The target was a nuclear transport factor 2 family protein, or possibly one domain of it.

Target sequence: MISLEEYEKALSIVTGFHEQIRLESIEVKELINRKTEETFRELKDVQPHDEVKCINVHGASSFTKDKKYEVLKVEWTQFQIMNDNGVKKWHRFSNKHFKLI

Starting nanobody, numbered sequentially along the chain: QVQLVESGGGLVQTGGSLRLSCAASGRTFSDYDMGWFRQAPGKEREFVSSIGGDGEYTFYANSVKGRFTISRDNAKNTVYLQMNSLKAEDTAVYYCAAVSVYEPTDPPGFNFSYWGQGTQVTVSS

Structure prediction before any mutation:
């Protein structure tokens, strides 16, 4: 039987290792991104608190080209943002208004 | 403004496979998400699968995951549903559906605007 103290020490070591991997992964990702022009992640991978950038309004008056919008919620194949009119709306991952930053 | 015609339904044995096709007419097929729904006798129509306008995503009902595969060929204005490991409970009329990628959904869900006539799939044991 492992003591609580031994368990907490092991958990701390594992947590530290995960953080080191996370930081090294970020550094590698940044180096890769410097070698290419701006790239967008796929909208299907969007999470709450990510930002999307309007790249084309497609005739809509509720968005501004090049403006960034915070993703509030994600459900199934859709994400929610607050538009320029202060209205929360759900948009499909396949929409052509937005790109994930 | 989009017309949808399903084909490929028929009779198949349990464990068998069937491929459904849906031909779309209209402009700019890649501006539409496509989906498959089904309705068994005496039951409500249920979502089966959907695919983004350029295939950016696919999504499946839990009851068909691992057995069914949705795909599309935008050059042919066609969406497909490959159905493998068919079960008796897969017996239904299958409907192709479309919705503009620009149409917001409130509340979120699988809301589609255009529907085909349906094609019958019957799985016999």
């Amino acid at each position: 039987m492992i003591s609580l103290e031994e368990y907490e020490k092991a958990l701390s070591i594992v947590t530290g290792f995960h953080e080191q991997i996370r930081l090294e992964s970020i550094e590698v990702k940044e180096l890769i991104n410097r070698k290419t022009e701006e790239t967008f992640r796929e909208l299907k991978d969007v999470q709450p608190h990510d930002e999307v950038k309007c790249i084309n309004v497609h005739g809509a008056s509720s968005f501004t080209k090049d403006k960034k919008y915070e993703v509030l919620k994600v459900e199934w194949t859709q994400f929610q943002i607050m538009n320029d009119n202060g209205v929360k709306k759900w948009h499909r991952f396949s929409n052509k208004h937005f790109k994930l930053i | 403004q989009v017309q949808l015609v399903e084909s490929g339904g028929g009779l198949v044995q349990t464990g068998g496979s069937l491929r459904l096709s849906c031909a779309a007419s209209g402009r700019t097929f890649s501006d539409y998400d496509m989906g498959w729904f089904r309705q068994a006798p005496g039951k409500e129509r249920e979502f089966v699968s959907s695919i983004g306008g350029d295939g950016e995503y696919t999504f499946y009902a839990n009851s068909v995951k691992g057995r069914f595969t949705i795909s599309r060929d935008n050059a042919k204005n066609t969406v497909y549903l490959q159905m493998n490991s068919l079960k008796a409970e897969d017996t239904a009329v299958y409907y192709c559906a479309a919705v503009s990628v620009y149409e917001p959904t409130d509340p979120p869900g699988f809301n589609f605007s255009y529907w085909g006539q349906g094609t019958q799939v019957t799985v016999s044991s």

All structures and outcomes described here were predicted computationally, and none was measured in an experiment.

## Step 1: Ser50

Changing the binder's serine 50 to glutamate, in CDR2, left predicted binding about the same. Serine had made no steady contact, whereas glutamate packed against and hydrogen-bonded to target Thr77 and formed a salt bridge with target Arg92. The binder's Asp33 also paired with that arginine, but its Asn111 lost a backbone hydrogen bond there, which may have offset the new contacts. The starting design remained the running best.

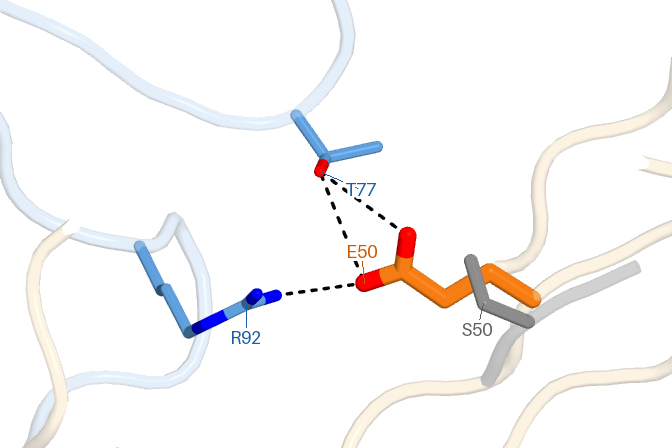
Serine 50 to glutamate beside target Thr77 and Arg92, with the old side chain in gray, the new one in orange and target residues in blue. Throughout, dashed lines are the polar contacts of just the one model drawn; the description keeps to bonds found in a majority of the models.

## Step 2: Phe59

The edit of phenylalanine 59 to tyrosine, also in CDR2, gave a predicted loss. Both rings packed against target Thr77, but the added hydroxyl found no hydrogen bond. The binder's Tyr57 shifted from Thr77 to target Ser94, while its Glu56 and Val101 lost their packing on that serine. Even this small polar addition appeared to unsettle its neighbours, and Phe59 was kept.

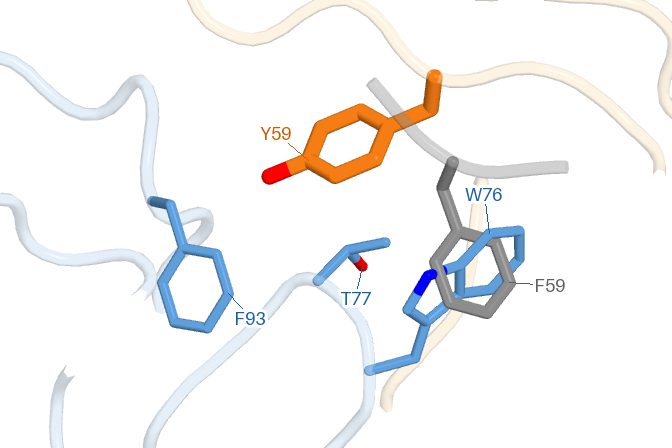
Phenylalanine 59 to tyrosine, with target Trp76, Thr77 and Phe93.

## Step 3: Pro108

A large predicted loss followed the edit of proline 108 to isoleucine in CDR3. Proline had rested against target Glu75, Trp76 and Trp90, and without it the binder could not be placed with confidence. Isoleucine is also hydrophobic, so proline's value probably lay in its compact ring and its restraint of the loop. The edit was discarded.

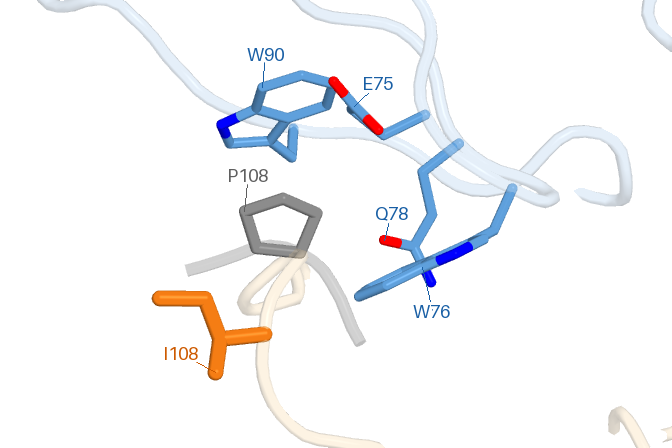
Proline 108 to isoleucine, laid onto the earlier pose, with target Glu75, Trp76, Gln78 and Trp90.

## Step 4: Asn111

Changing asparagine 111 to proline in CDR3 produced a predicted loss. Asparagine had made a backbone hydrogen bond to target Arg92, while proline only grazed that residue and target Gln78. Proline restricts backbone geometry and lacks an amide hydrogen, either of which could have disturbed the local bonding. Asn111 stayed.

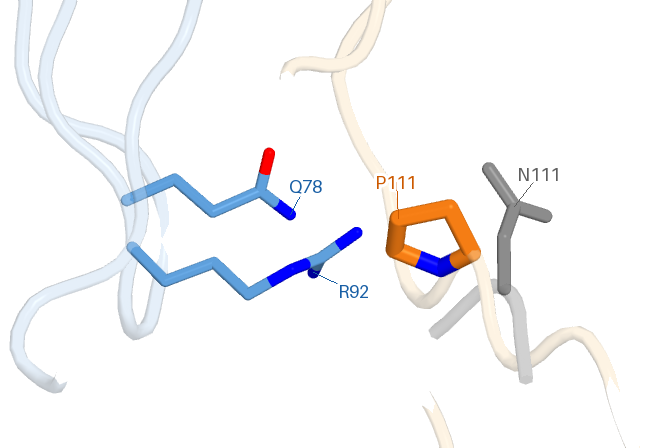
Asparagine 111 to proline, with target Gln78 and Arg92.

## Step 5: Ser30

Serine 30 to tyrosine, in CDR1, came out as a predicted loss. The backbone hydrogen bond to target Lys96 disappeared, and the large ring scarcely reached the lysine. The binder's Glu56 also left target Ser94, where its Tyr57 now packed, and lay close to target Glu42. That meeting of like charges may have added to the cost, and serine was retained.

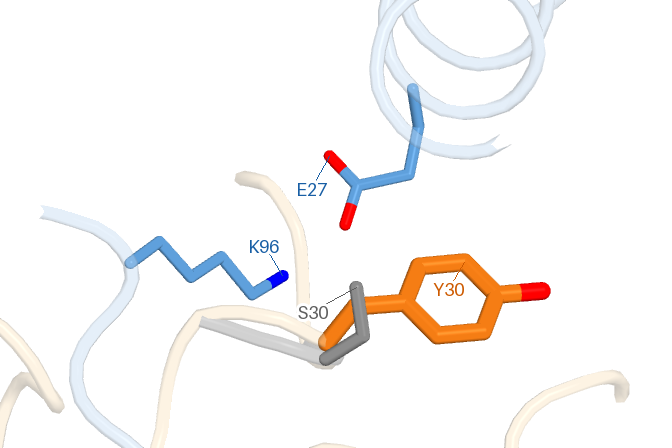
Serine 30 to tyrosine, with the old binder laid onto the new pose, beside target Glu27 and Lys96.

## Step 6: Gly53

Changing glycine 53 to leucine in CDR2 caused a large predicted loss. Glycine had only brushed target Ser94, yet the leucine variant had no reliable binding pose. There may have been no room for a side chain, or the loop may have needed a backbone conformation that glycine adopts most easily. Gly53 was kept.

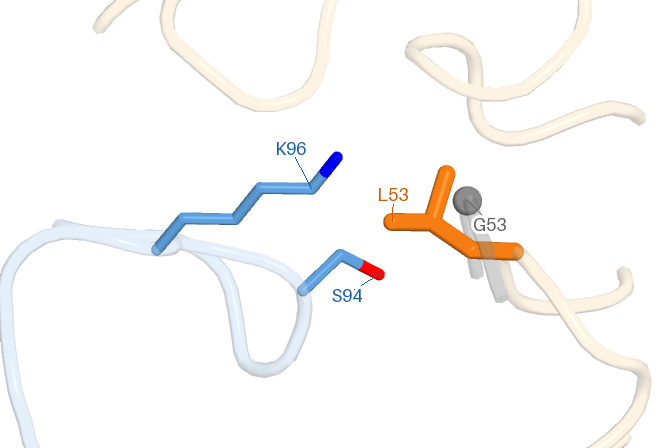
Glycine 53 to leucine, with target Ser94 and Lys96.

## Step 7: Phe110

The edit of phenylalanine 110 to glycine in CDR3 brought a large predicted loss. Phenylalanine had packed against target Trp76, and once it was removed the placement of the binder became uncertain. Glycine both deleted an aromatic surface and made the backbone more flexible, so lost packing and a looser loop could each have contributed. The running best did not change.

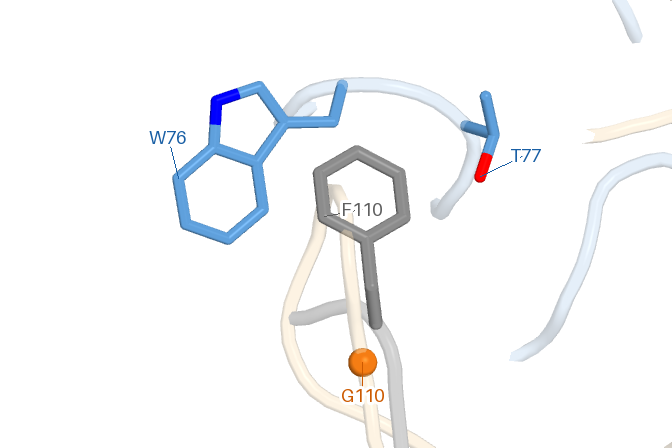
Phenylalanine 110 to glycine, laid onto the earlier pose, with target Trp76 and Thr77.

## Step 8: Gly52

For glycine 52 to histidine, in CDR2, the result was a predicted loss. Glycine had lain lightly against target Ser94, whereas histidine packed on both Ser94 and Phe93, and the binder's Thr105 gained contact with target Arg92. However, three binder residues lost interactions with the target: Asp54 its salt bridge to Lys96, Glu56 its packing on Ser94, and Tyr102 its hydrogen bond to His58. The ring seemed to gain contact by displacing more useful partners, and it was not adopted.

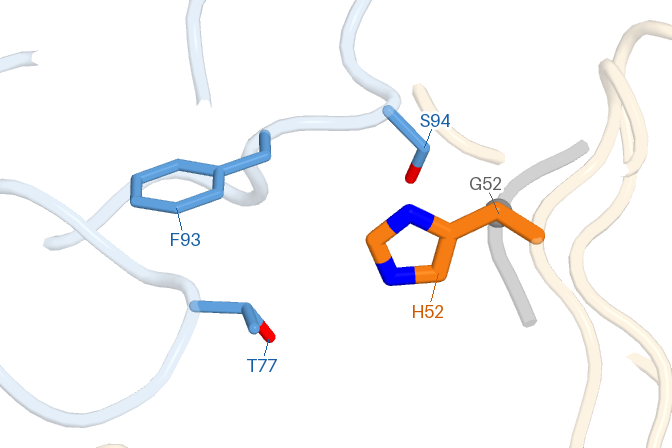
Glycine 52 to histidine, with target Thr77, Phe93 and Ser94.

## Step 9: Tyr102

Changing tyrosine 102 to glutamine in CDR3 led to a predicted loss. Tyrosine had hydrogen-bonded to target His58 and packed against His58, Lys96 and His97, of which glutamine kept only His97. The binder's Asp31 also lost its salt bridge to target Lys96. New contacts from binder Asp106 and Pro108, with target Trp90 and Gln78 respectively, apparently could not replace the broad aromatic surface. Tyr102 remained.

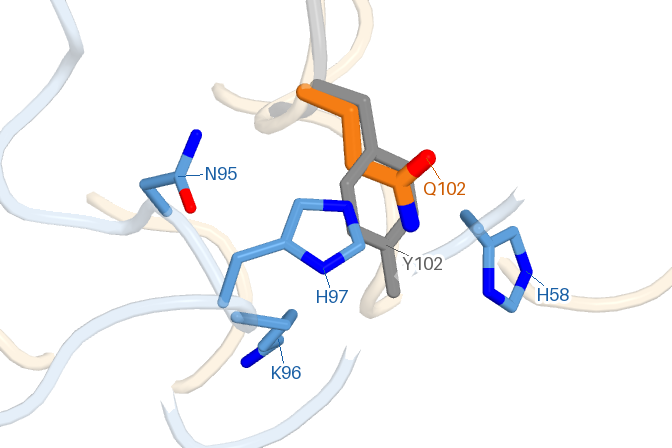
Tyrosine 102 to glutamine, with target His58, Asn95, Lys96 and His97.

## Step 10: Pro104

The edit of proline 104 to glutamate in CDR3 gave a predicted gain. Proline had made only glancing contact with target Trp90, while the longer glutamate packed against target Lys89 and His91. An acid plausibly suited the lysine's positive charge, although no salt bridge between them appeared. At target Arg92, the binder's Asp33 gained a salt bridge and its Glu103 lost a backbone hydrogen bond. This variant became the running best.

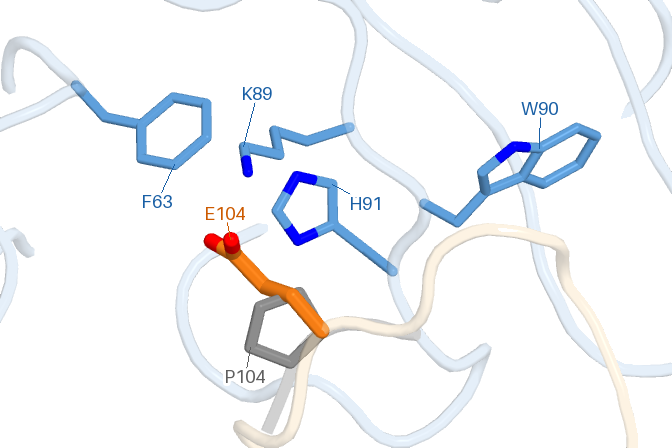
Proline 104 to glutamate, with target Phe63, Lys89, Trp90 and His91.

## Step 11: Asp33

Aspartate 33 to tyrosine, in CDR1, resulted in a large predicted loss. Aspartate had linked two target residues, with a salt bridge to Arg92 and a hydrogen bond to Ser94, and the tyrosine variant yielded no dependable pose. A bulky neutral ring was probably a poor substitute for a short acid in this polar site. Asp33 was retained.

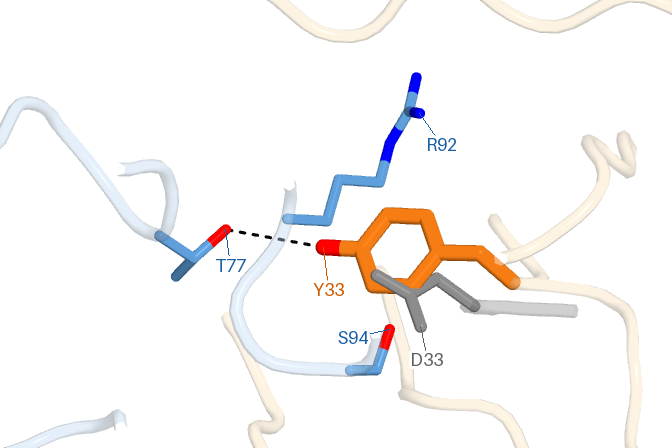
Aspartate 33 to tyrosine, with target Thr77, Arg92 and Ser94.

## Step 12: Ser50

Serine 50 to glutamate, now made on the design carrying Glu104, produced a predicted gain. As in step 1, glutamate replaced a serine that had no lasting contact, packed on and hydrogen-bonded to target Thr77, and paired with target Arg92. The binder's Asp33 also gained packing against that arginine. Because the two backgrounds differed only at position 104, the benefit appeared to depend on Glu104, perhaps through the arrangement around Arg92. The running best now carried both glutamates.

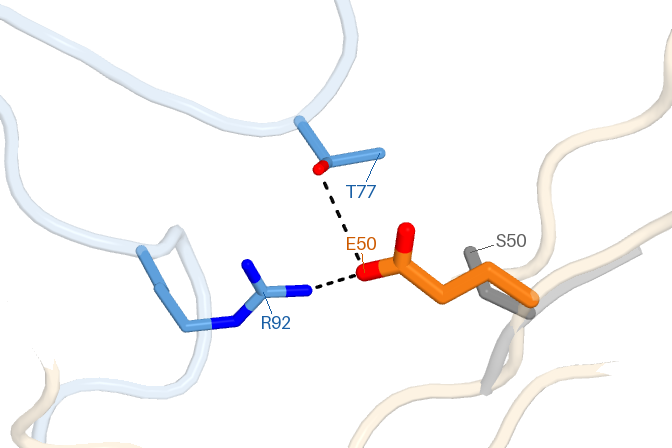
Serine 50 to glutamate, with target Thr77 and Arg92.

## Step 13: Tyr57

Changing tyrosine 57 to leucine in CDR2 incurred a large predicted loss. Tyrosine had packed against target Lys44, Thr77 and Phe93, and leucine no longer reached Thr77. The binder also lost the Glu50 hydrogen bond to target Thr77, the Asp54 salt bridge to target Lys96 and the Glu56 packing on target Ser94, while its Phe47 gained contact with target Trp76. These scattered changes suggested that the ring had helped seat the whole loop, and it was kept.

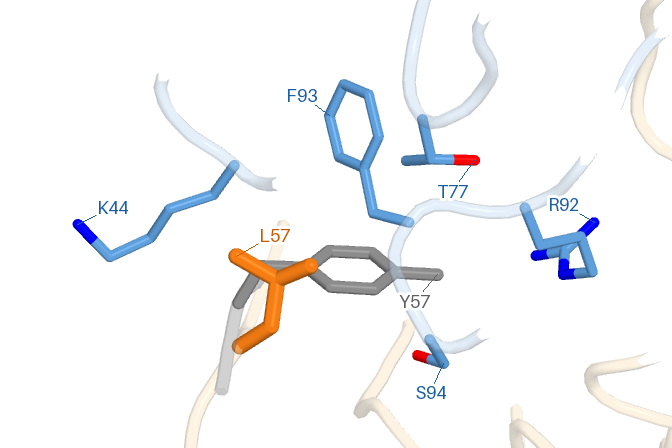
Tyrosine 57 to leucine, with target Lys44, Thr77, Arg92, Phe93 and Ser94.

## Step 14: Asp106

Aspartate 106 to asparagine, in CDR3, made no appreciable difference to predicted binding. Both side chains packed against target Trp90, and asparagine added a hydrogen bond to it. Such a bond may do little more than replace one with water. The running best kept Asp106.

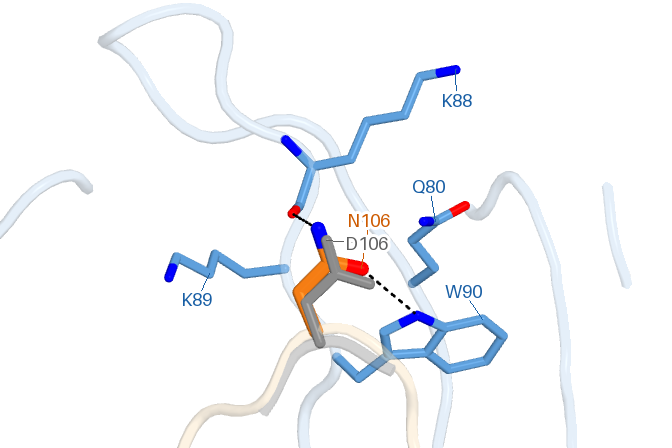
Aspartate 106 to asparagine, with target Gln80, Lys88, Lys89 and Trp90.

## Step 15: Asp31

Predicted binding held level when aspartate 31 was changed to lysine in CDR1. The salt bridge to target Lys96 vanished, as did the backbone hydrogen bond from the binder's Ser30, and the new lysine found no stable partner. These contacts seemed dispensable, possibly because the binder's Asp54 still paired with Lys96. The edit was not carried forward.

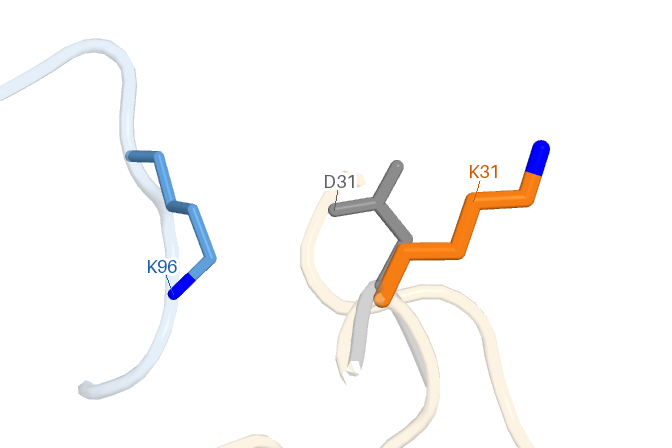
Aspartate 31 to lysine, with target Lys96.

## Step 16: Phe112

The edit of phenylalanine 112 to tyrosine in CDR3 was predicted to be neutral. Each ring made only marginal contact with target Arg92, so the hydroxyl apparently had little to engage or disturb. Phe112 stayed in the running best.

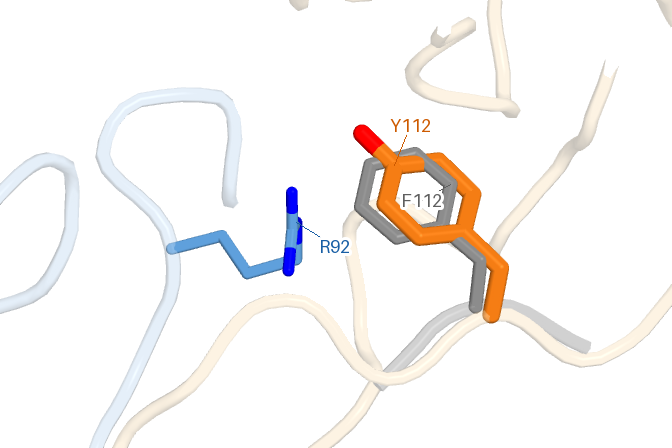
Phenylalanine 112 to tyrosine, with target Arg92.

## Step 17: Val99

Changing valine 99 to isoleucine in CDR3 gave neither a predicted gain nor a loss. Both branched side chains packed against target Arg92, and the extra carbon was accommodated without reaching a new partner. Valine was retained.

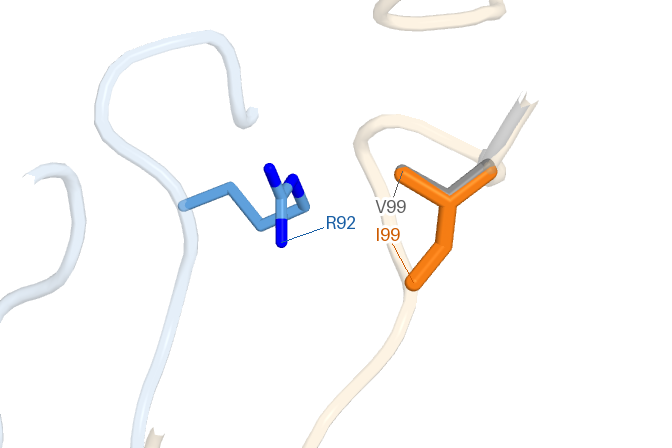
Valine 99 to isoleucine, with target Arg92.

## Step 18: Pro107

A predicted gain came from proline 107 to glutamate in CDR3. Both residues merely skimmed target Trp90, so direct contact did not explain it. Nearby, the binder's Asp106 exchanged packing on Trp90 for a salt bridge with target Lys89, its Glu104 packed on the same lysine, and its Pro108 lost contact with target Gln78. Removing the proline may have let the loop turn its acids toward Lys89, perhaps aided by the added negative charge. This variant became the running best.

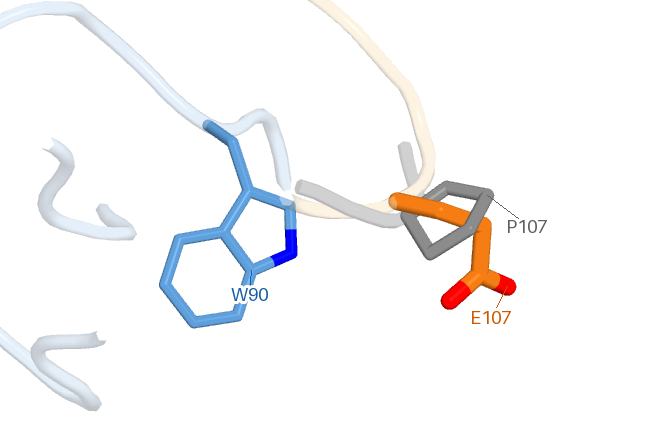
Proline 107 to glutamate, with target Trp90.

## Step 19: Asp31

Aspartate 31 to glutamine left predicted binding essentially unchanged. Like lysine before it, glutamine made no persistent contact, and both the salt bridge and the binder's Ser30 hydrogen bond to target Lys96 were lost. This supported the inference that the charge at position 31 contributed little. The running best was unaltered.

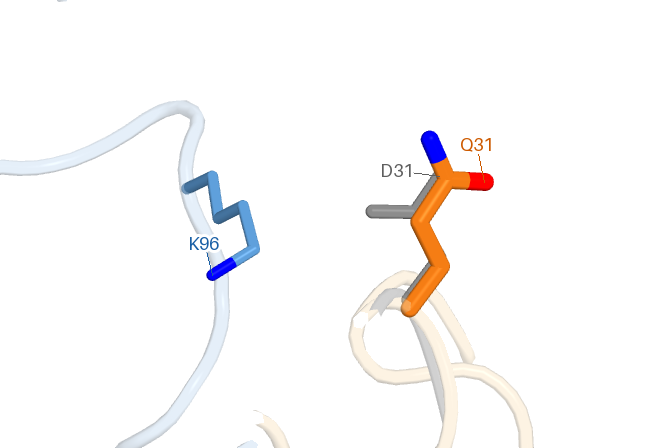
Aspartate 31 to glutamine, with target Lys96.

## The resulting design

The best design overall combined three edits: serine 50, proline 104 and proline 107, each to glutamate. It showed a large predicted gain over the starting nanobody, and its interface was modelled with confidence.

Final sequence: QVQLVESGGGLVQTGGSLRLSCAASGRTFSDYDMGWFRQAPGKEREFVSEIGGDGEYTFYANSVKGRFTISRDNAKNTVYLQMNSLKAEDTAVYYCAAVSVYEETDEPGFNFSYWGQGTQVTVSS

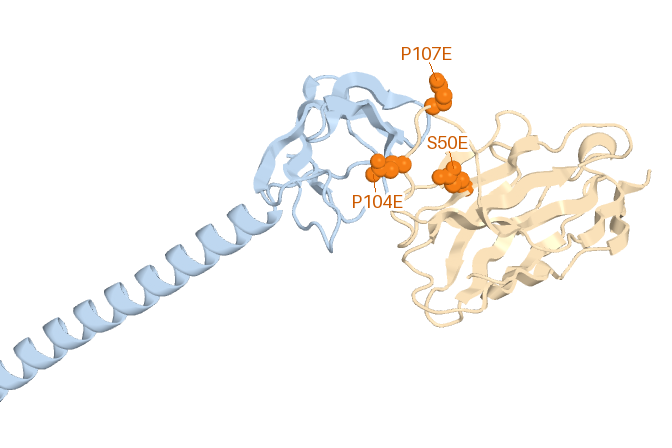
The final complex, with the target in pale blue, the binder in pale orange and the side chains that differ from the start as orange spheres.

## What the target asked of a binder

The predictions favored acidic side chains at two basic sites on the target. Arg92 was met by the binder's Asp33 and Glu50, which also hydrogen-bonded to target Ser94 and Thr77 respectively, although Glu50 helped only once Glu104 was present. Target Lys89 was met by binder Glu104 and Asp106, with Glu107 apparently acting indirectly.

They also favored rings at the main packing sites. The binder's Pro108 lay against target Glu75, Trp76 and Trp90, and its Phe110 against Trp76. Its Tyr57 covered target Lys44, Thr77 and Phe93, its Phe59 did better than tyrosine beside target Thr77, and its Tyr102 rested on target Lys96 and His97. Binder positions 31, 99, 106 and 112 tolerated the edits tried without improving.

The predictions argued against removing those rings, placing bulky residues at binder positions 30, 33, 52 or 53, or introducing proline at 111. An added contact was not enough in itself: the favored edits brought acids toward the target's positive charges while leaving the main ring packing in place.